Fitting an antibody to the C. elegans exosome protein CSL4

How can one binding surface cover an exposed leucine while accommodating the positive charges of an arginine and a lysine close by? That is the problem posed by this site on the exosome complex component CSL4 homolog (exos-1) of Caenorhabditis elegans. All structures and outcomes here are computed, and none has been checked by experiment.

The target: MLAETLVAPGDKVLDAIGEYRMGKGLYEANRRIFASVAGFVNVYGFRDKSDNLVQVIEVRRSEDQLDNELLPFHGAIVTAKVMAVGLRFAKCDIISIGDKVYKKRFSALLPKKKLRPLEPELSEPFKNFVRPNDYILAKVCEDAEIKDKFVLSIAEDELGVVLCRGRFGEPMQKVDWNTVVSTRTGKTEPRKMAKVPQKCTLPTQSVA

The starting antibody Fv: VH: EVQLVQSGAEVKKPGESLKISCKASGYSFTSYNIGWVRQMPGKGLEWMGQIYPGYSDTNYAGKFKDQVTISADKSISTAYLQWSSLKASDTAMYYCARFYERWYSYFDYWGQGTLVTVSS VL: DIQMTQSPSSLSASVGDRVTITCRASQDISSYLNWYQQKPGKAPKLLIYAASSLQSGVPSRFSGSGSGTDFTFTISSLQPEDIATYYCQQEYETPYTFGQGTKVEIK

Modelled complex:
């Protein structure tokens, strides 16, 4: 299930944990991931002590609200929802920072030039990287040409799409760093997927 | 004052090439998209494609991809729409328009239009 | 591509009447929808952006509402100068498709 999805105990959240670390409020049964509490699905990232980017999926109760004094800041790793994709920008809402979900959303722009490092003549359509309703792990940055909104980057290999849905609302499965597949139709779509560092080992899944 | 001034009406035969222009003034040409919109006689508006002159990035509607070329010359603040081989079905009014693309996106300033007539 | 369907295709009303035009998107486009006015022989003009935000200099009798797939454009009191064709346009993703237009005439 996508982030911000309201779930009840026993609801399926994912068909497989994949490369995510399983956070609080979840359990695994028959290789599928279910909510153990009522709340909202949240996906976030942080750097561990070895500077590896760790991606976590969890269910948060509604009372676990972020203190609104911590605004998105330059260099922060945030989770954002892609709202719309244009020629120069994708429009995004920042929904969380680290493991904390904001009460309100912050408007942000993801410039095309921030999709990959050193891409001055990027000819690929924006749609090959992200699509509306995708959830991305991104870094808050500055842009000399953009001064009136938060600006995001997914240029680093560890940043990019962390959750997306297919045309039937089904979860998409990561095939590799640039491809997802529909769990319903078997058809592939391009995305810039967030890459989990090789030193970051997901826990062995066990049946509870 | 933002202005988009388009080249004059054209009468052409099928198979001929054509390049029409849209000269921008009153703003930073490289900081905004320029879009091209077709209106066939008695019909509605169709988005053809856009260019961001700052990077020379283009995007086309699928039906116009490989049928037209959108380009720009930054030195004279001019955008172009070009056909290599016109068809009678290309008879239409063609507008250029400045596309504001930030959090909200829309065509805020329009050219006067260029009527292209292709008679078979 | 996202299809935009306007209704009605044309209408005729008296000065002072309330006019309502609807626009339906083939998928959820949030509030990323614009309304344009095109008077006969003229280039289009932006009236409303973000579904409901009135562009500077546009009379307050024009308004918009809706989100998701269903949107409404309203002229609260039709004036003679409002004779035009009105277009919705989604700006959710390329290609930025227009509706087929609604022609508004005065009786």
């Amino acid at each position: 299930m996508l982030a911000e999805t309201l779930v009840a105990p026993g609801d399926k959240v994912l068909d497989a944990i994949g490369e995510y670390r399983m956070g609080k409020g979840l359990y695994e049964a028959n290789r599928r991931i279910f909510a153990s509490v009522a709340g909202f699905v949240n996906v976030y990232g942080f750097r561990d002590k070895s500077d590896n980017l760790v991606q976590v999926i969890e269910v948060r109760r509604s009372e676990d609200q972020l203190d609104n004094e911590l605004l998105p800041f330059h260099g922060a790793i945030v989770t954002a929802k892609v709202m719309a994709v244009g020629l120069r920008f994708a429009k995004c809402d920042i929904i969380s920072i680290g493991d904390k979900v904001y009460k309100k959303r912050f408007s942000a722009l993801l410039p095309k030039k921030k999709l990959r490092p050193l891409e001055p003549e990027l000819s690929e359509p924006f749609k090959n990287f992200v699509r509306p309703n995708d959830y991305i792990l991104a870094k808050v940055c500055e842009d000399a040409e953009i001064k009136d909104k938060f600006v995001l980057s997914i240029a680093e290999d560890e940043l990019g799409v962390v959750l997306c849905r297919g045309r039937f609302g089904e979860p998409m499965q990561k095939v590799d760093w640039n491809t997802v597949v529909s769990t319903r139709t078997g058809k592939t779509e391009p995305r810039k997927m967030a890459k989990v560092p090789q030193k970051c080992t997901l826990p062995t899944q066990s049946v509870a | 004052e933002v202005q988009l001034v388009q080249s004059g009406a054209e009468v052409k035969k099928p198979g001929e090439s054509l390049k029409i222009s849209c000269k921008a003034s009153g703003y930073s040409f490289t900081s905004y998209n320029i879009g091209w919109v077709r209106q066939m006689p008695g019909k509605g508006l169709e988005w053809m494609g856009q260019i961001y002159p700052g990077y020379s990035d283009t995007n086309y509607a699928g039906k116009f991809k490989d049928q037209v070329t959108i380009s720009a010359d930054k030195s004279i603040s001019t955008a172009y729409l070009q056909w290599s081989s016109l068809k009678a079905s290309d008879t239409a009014m063609y507008y250029c328009a400045r596309f504001y693309e930030r959090w909200y996106s829309y065509f805020d300033y329009w050219g006067q239009g260029t009527l292209v007539t292709v008679s078979s | 591509d996202i299809q935009m369907t306007q209704s009605p295709s044309s209408l005729s009303a008296s000065v002072g009447d309330r006019v309502t035009i609807t626009c339906r998107a083939s998928q959820d486009i949030s509030s990323y929808l614009n309304w344009y006015q095109q008077k006969p022989g003229k280039a289009p003009k932006l009236l409303i952006y973000a579904a409901s935000s009135l562009q500077s200099g546009v009379p307050s009798r024009f308004s918009g509402s809706g989100s998701g797939t269903d949107f409404t454009f309203t002229i609260s009191s039709l004036q003679p100068e409002d004779i035009a064709t009105y277009y919705c346009q989604q700006e959710y993703e390329t290609p930025y498709t227009f509706g087929q237009g609604t022609k508004v005439e005065i009786k």

Numbering is sequential along each chain. Antibody residues are marked heavy-chain or light-chain, and all others belong to the target. Each design is built on the running best, initially the starting antibody, and compared with it.

1. What does histidine in place of heavy-chain Trp103 do? It is predicted to be harmless, but no help. Tryptophan lies against Lys91, Cys92, Ser107 and Lys149, and its backbone hydrogen-bonds to Lys91. The smaller histidine keeps only Ser107. New contacts elsewhere may compensate, including those of heavy-chain Arg102 with Phe89 and Leu109. The starting antibody remains the running best.

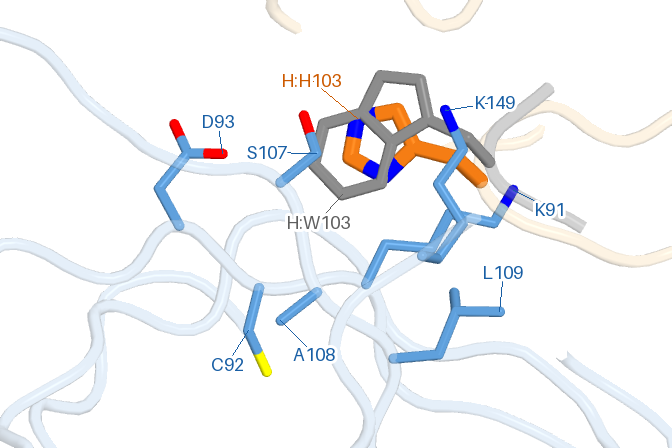
Histidine (orange) in place of heavy-chain Trp103 (gray), with target residues including Lys91, Ser107 and Lys149 in blue. Each close-up shows one of several predicted models, with close polar atoms joined by dashes; only those that persist from model to model count as bonds in the text.

2. What about tyrosine in place of heavy-chain Trp103? This design ranks far higher and becomes the running best. Tyrosine retains the packing against Lys91 and Ser107 and adds a hydrogen bond to Asp93, while heavy-chain Arg102 now supplies a backbone bond to Lys91. A ring tipped with a hydroxyl seems to suit this spot, since neither tryptophan nor histidine bonds to the aspartate.

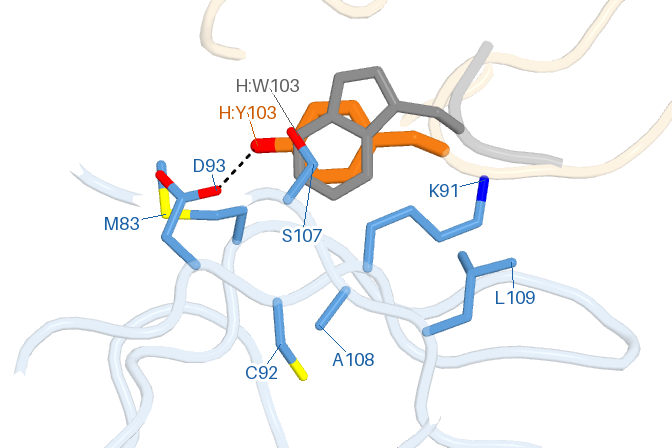
Tyrosine in place of heavy-chain Trp103, with target Lys91, Asp93 and Ser107.

3. Does methionine in place of light-chain Thr94 matter? The design scores about level with the running best, so threonine stays. Both side chains touch Leu87, and the longer methionine also reaches Gly86. However, heavy-chain Gln50 and Asn59 lose their hold on Leu87, suggesting that contacts are merely redistributed.

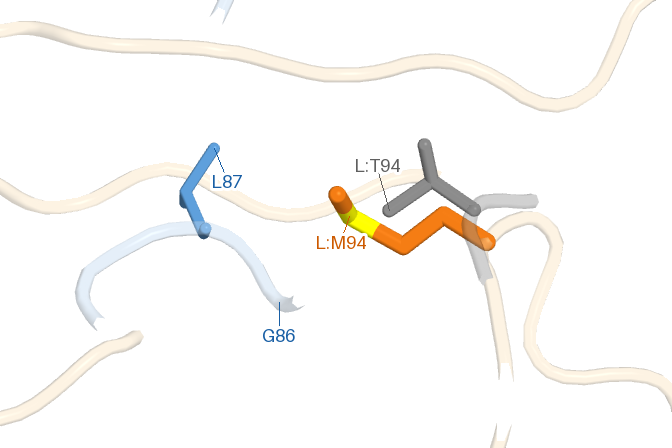
Methionine in place of light-chain Thr94, with target Gly86 and Leu87.

4. How does serine in place of heavy-chain Tyr55 fare? The change is computed to be neutral and is not kept. Tyrosine only grazes Lys113, and serine finds no lasting partner, so the ring appears to contribute little here.

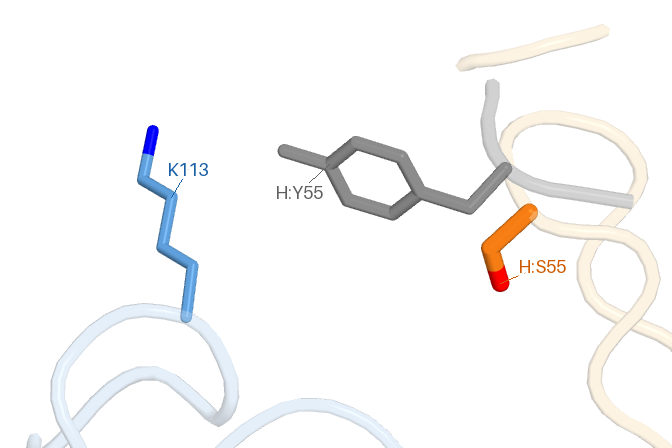
Serine in place of heavy-chain Tyr55, with target Lys113.

5. What follows from isoleucine in place of heavy-chain Arg102? The antibody is far less likely to bind, by the model, and the change is dropped. Although arginine sits near the like charge of Arg88, it rests against Leu109 and bonds through its backbone to Lys91. With isoleucine, the model cannot place the antibody reliably. A branched, nonpolar side chain may suit this loop poorly, but there are no dependable contacts to confirm that.

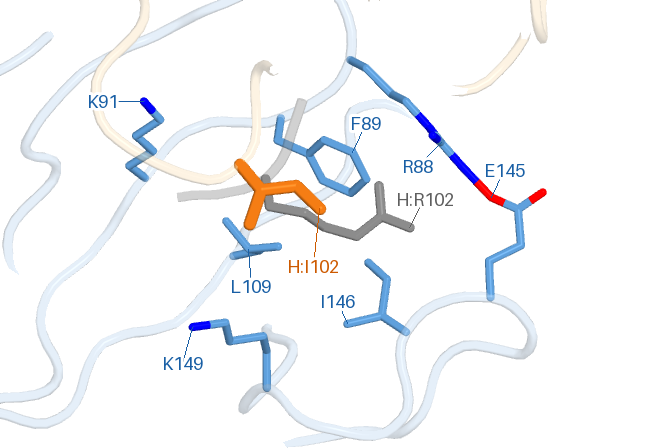
Isoleucine in place of heavy-chain Arg102, with target Arg88, Lys91 and Leu109.

6. And aspartate in place of heavy-chain Tyr55? It scores slightly above the running best and is carried forward. A glancing contact with Lys113 gives way to a salt bridge with Arg88 and packing against Leu122. Since serine makes no difference here, the gain probably comes from the negative charge. Heavy-chain Ser31 loses its backbone bond to Arg88, which may limit the benefit.

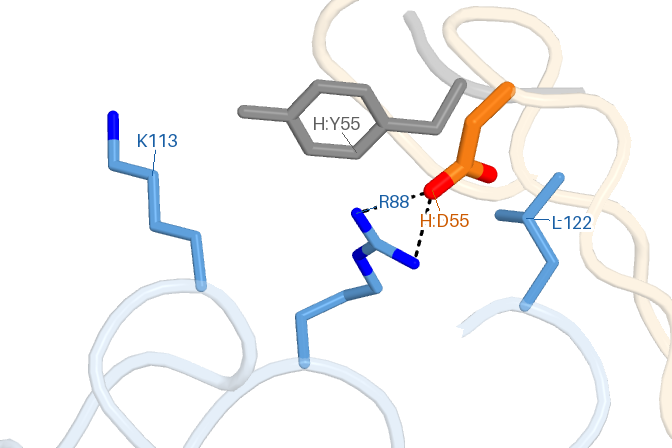
Aspartate in place of heavy-chain Tyr55, with target Arg88, Lys113 and Leu122.

7. What happens with phenylalanine in place of heavy-chain Asn33 and threonine in place of heavy-chain Glu101? The pair ranks far lower and is set aside. The asparagine hardly reaches the target, but the glutamate lies along Leu87, Arg88 and Phe89 and hydrogen-bonds to their backbone. The new complex is too uncertain to interpret. Losing those bonds is a plausible cause, though neither change is tested alone.

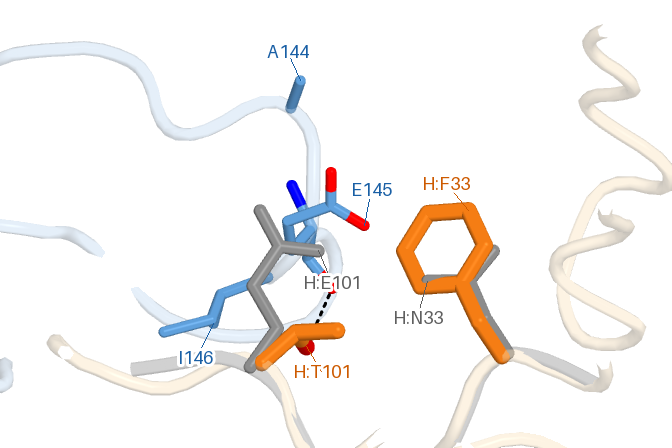
Phenylalanine and threonine in place of heavy-chain Asn33 and Glu101, with the old binder laid onto the new pose beside target Ala144, Glu145 and Ile146.

8. How does tryptophan in place of heavy-chain Tyr103 compare at this stage? It is computed to be unfavorable, and tyrosine stays. The larger ring spreads over Ser107, Ala108, Leu109 and Lys149, but gives up Lys91 and the hydrogen bond to Asp93. As in design 2, those particular partners seem to matter more than ring size.

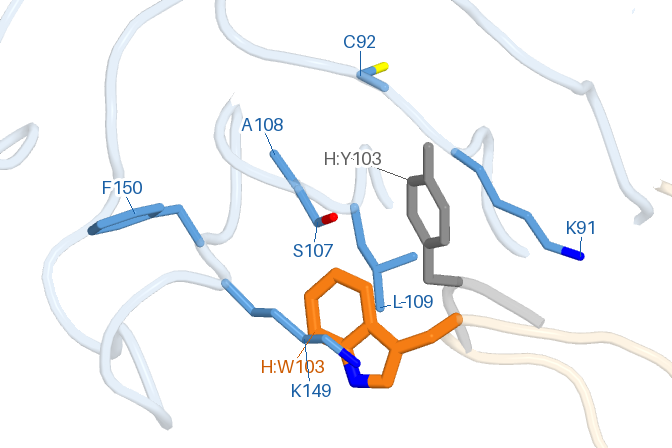
Tryptophan in place of heavy-chain Tyr103, with target Lys91, Ser107, Leu109 and Lys149.

9. What comes of tyrosine in place of heavy-chain Asn33 with aspartate in place of heavy-chain Tyr52? The design scores far below the running best, and neither change is kept. Locally it looks reasonable: the new tyrosine presses against Leu87 and Arg88, and aspartate replaces ring packing on Arg88 with a salt bridge. Yet heavy-chain Glu101 loses its Leu87 packing and its bond to the Phe89 backbone, and heavy-chain Arg102 its bond to Lys91. These disturbances may outweigh the gains, and either change could be responsible.

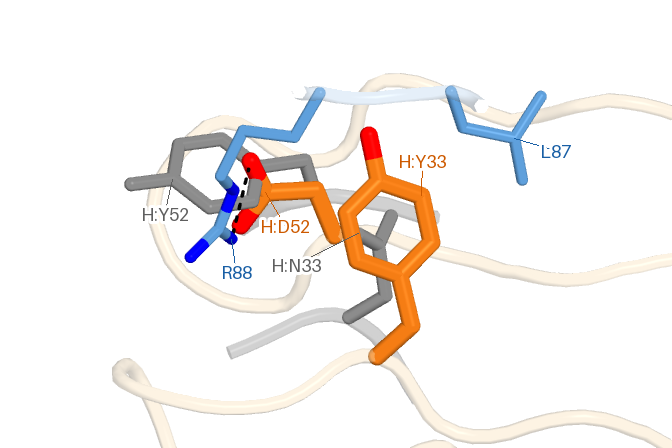
Tyrosine and aspartate in place of heavy-chain Asn33 and Tyr52, with target Leu87 and Arg88.

10. What about tryptophan in place of heavy-chain Asn33 with asparagine in place of heavy-chain Arg102? Together they are predicted to be helpful, giving a new running best. Tryptophan covers Leu87 and Arg88, which its predecessor only brushes. The new asparagine trades arginine's contacts with Lys91 and Leu109 for a hydrogen bond to Asp148, and removes a positive charge near a basic patch. Better burial and less repulsion could both contribute, but their shares cannot be separated.

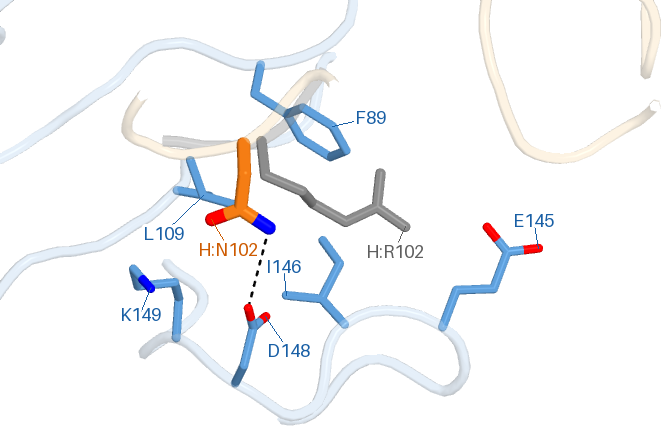
Asparagine in place of heavy-chain Arg102, with target Leu109, Asp148 and Lys149.

11. Does tryptophan in place of heavy-chain Tyr52 shift the ranking? It ranks about the same, and tyrosine is retained. Either ring lies against Arg88, so the smaller aromatic face apparently offers as much as that arginine can use.

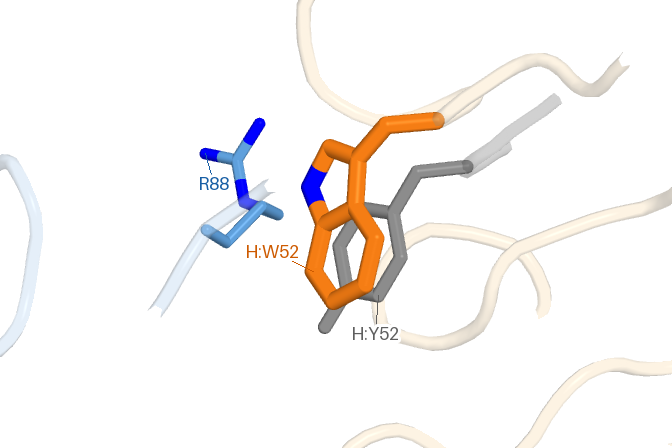
Tryptophan in place of heavy-chain Tyr52, with target Arg88.

12. How do arginine in place of heavy-chain Asn102 and tryptophan in place of light-chain Tyr96 fare? The combination is predicted to be very harmful and is dropped. Arginine exchanges the Asp148 bond for packing on Phe89 and Leu109. Tryptophan loses tyrosine's contact with Leu87 and only skims Val85 and Gly86. Heavy-chain Tyr103 also loses its Lys91 packing and Asp93 bond, so the damage may spread beyond the changed positions. Neither change can be blamed alone.

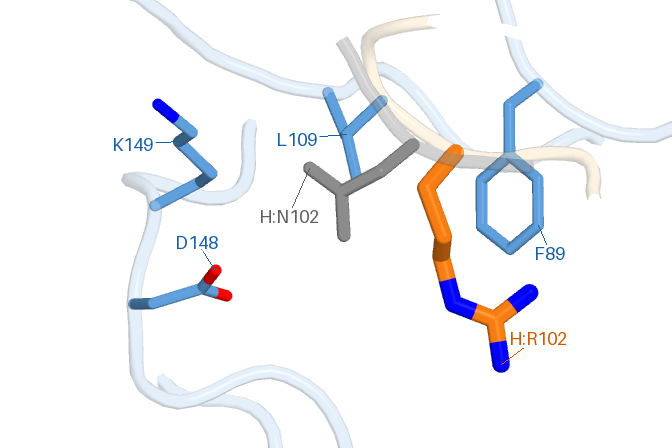
Arginine in place of heavy-chain Asn102, with target Phe89, Leu109 and Asp148.

13. What does methionine in place of heavy-chain Gln50 do? Binding is about as likely as before, by the model, so glutamine remains. The two side chains are similar in length and both touch Leu87, suggesting that reach matters more than polarity here.

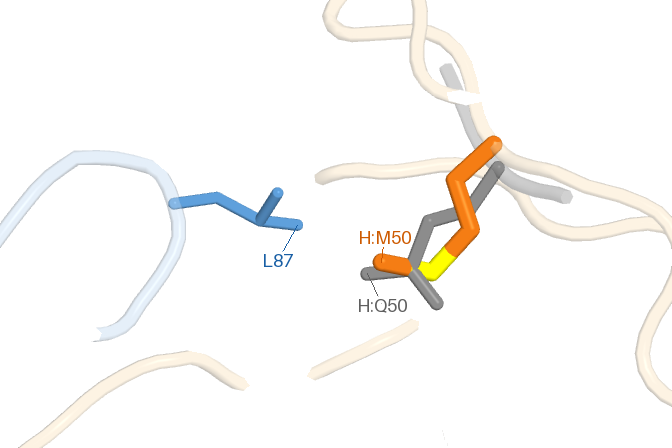
Methionine in place of heavy-chain Gln50, with target Leu87.

14. And glutamine in place of light-chain Glu91? It is computed to be strongly unfavorable, and glutamate stays. Glutamate forms a salt bridge with Lys91, whereas glutamine, similar in shape but uncharged, holds no stable contact. Heavy-chain Asp55 and Asp57 also lose their salt bridges to Arg88, which suggests that the charge pair at Lys91 helps position the wider interface.

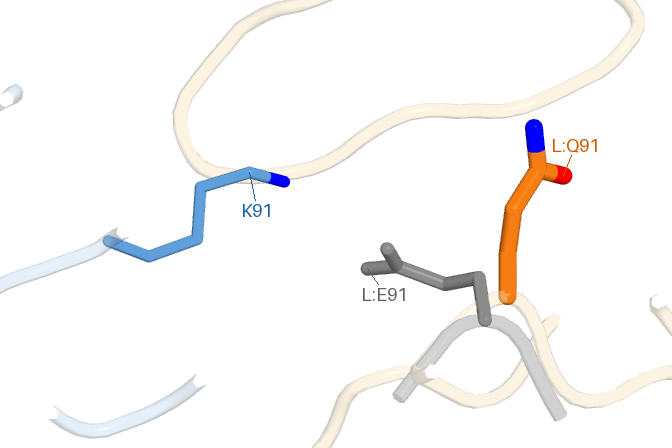
Glutamine in place of light-chain Glu91, with target Lys91.

The best overall is design 10, which ranks far higher than the start and has a confidently predicted interface. It carries heavy-chain Trp33, Asp55, Asn102 and Tyr103, with the light chain unchanged.

Its sequence: VH: EVQLVQSGAEVKKPGESLKISCKASGYSFTSYWIGWVRQMPGKGLEWMGQIYPGDSDTNYAGKFKDQVTISADKSISTAYLQWSSLKASDTAMYYCARFYENYYSYFDYWGQGTLVTVSS VL: DIQMTQSPSSLSASVGDRVTITCRASQDISSYLNWYQQKPGKAPKLLIYAASSLQSGVPSRFSGSGSGTDFTFTISSLQPEDIATYYCQQEYETPYTFGQGTKVEIK

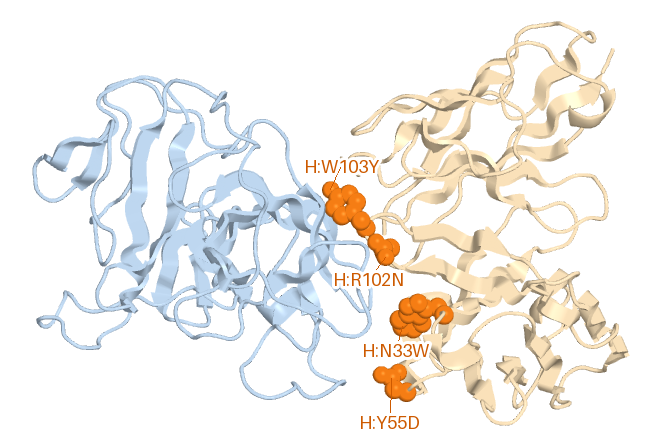
The whole final complex, with the target pale blue, the binder pale orange and side chains that differ from the start as orange spheres.

The predictions favor a binder that gives each exposed target residue its own chemistry. Leu87 is surrounded by heavy-chain Trp33, Gln50 and Asn59 and light-chain Thr94 and Tyr96. Arg88 takes both rings and acids, from heavy-chain Trp33, Tyr52, Asp55 and Asp57, while heavy-chain Glu101 bonds to the backbone of that target loop. Light-chain Tyr32 and Tyr92 cover the nonpolar patch around Ala84.

The clearest preferences lie around Lys91: a negative charge at light-chain position 91, and a tyrosine at heavy-chain position 103 that also reaches Asp93. Heavy-chain position 102 appears to prefer a polar side chain. The predictions argue against isoleucine there and against neutralizing light-chain Glu91. With less certainty, because the changes come in pairs, they also discourage replacing heavy-chain Glu101, removing the ring of heavy-chain Tyr52 or enlarging light-chain Tyr96. Where a contact already exists, extra bulk or hydrophobicity alone brings no predicted gain.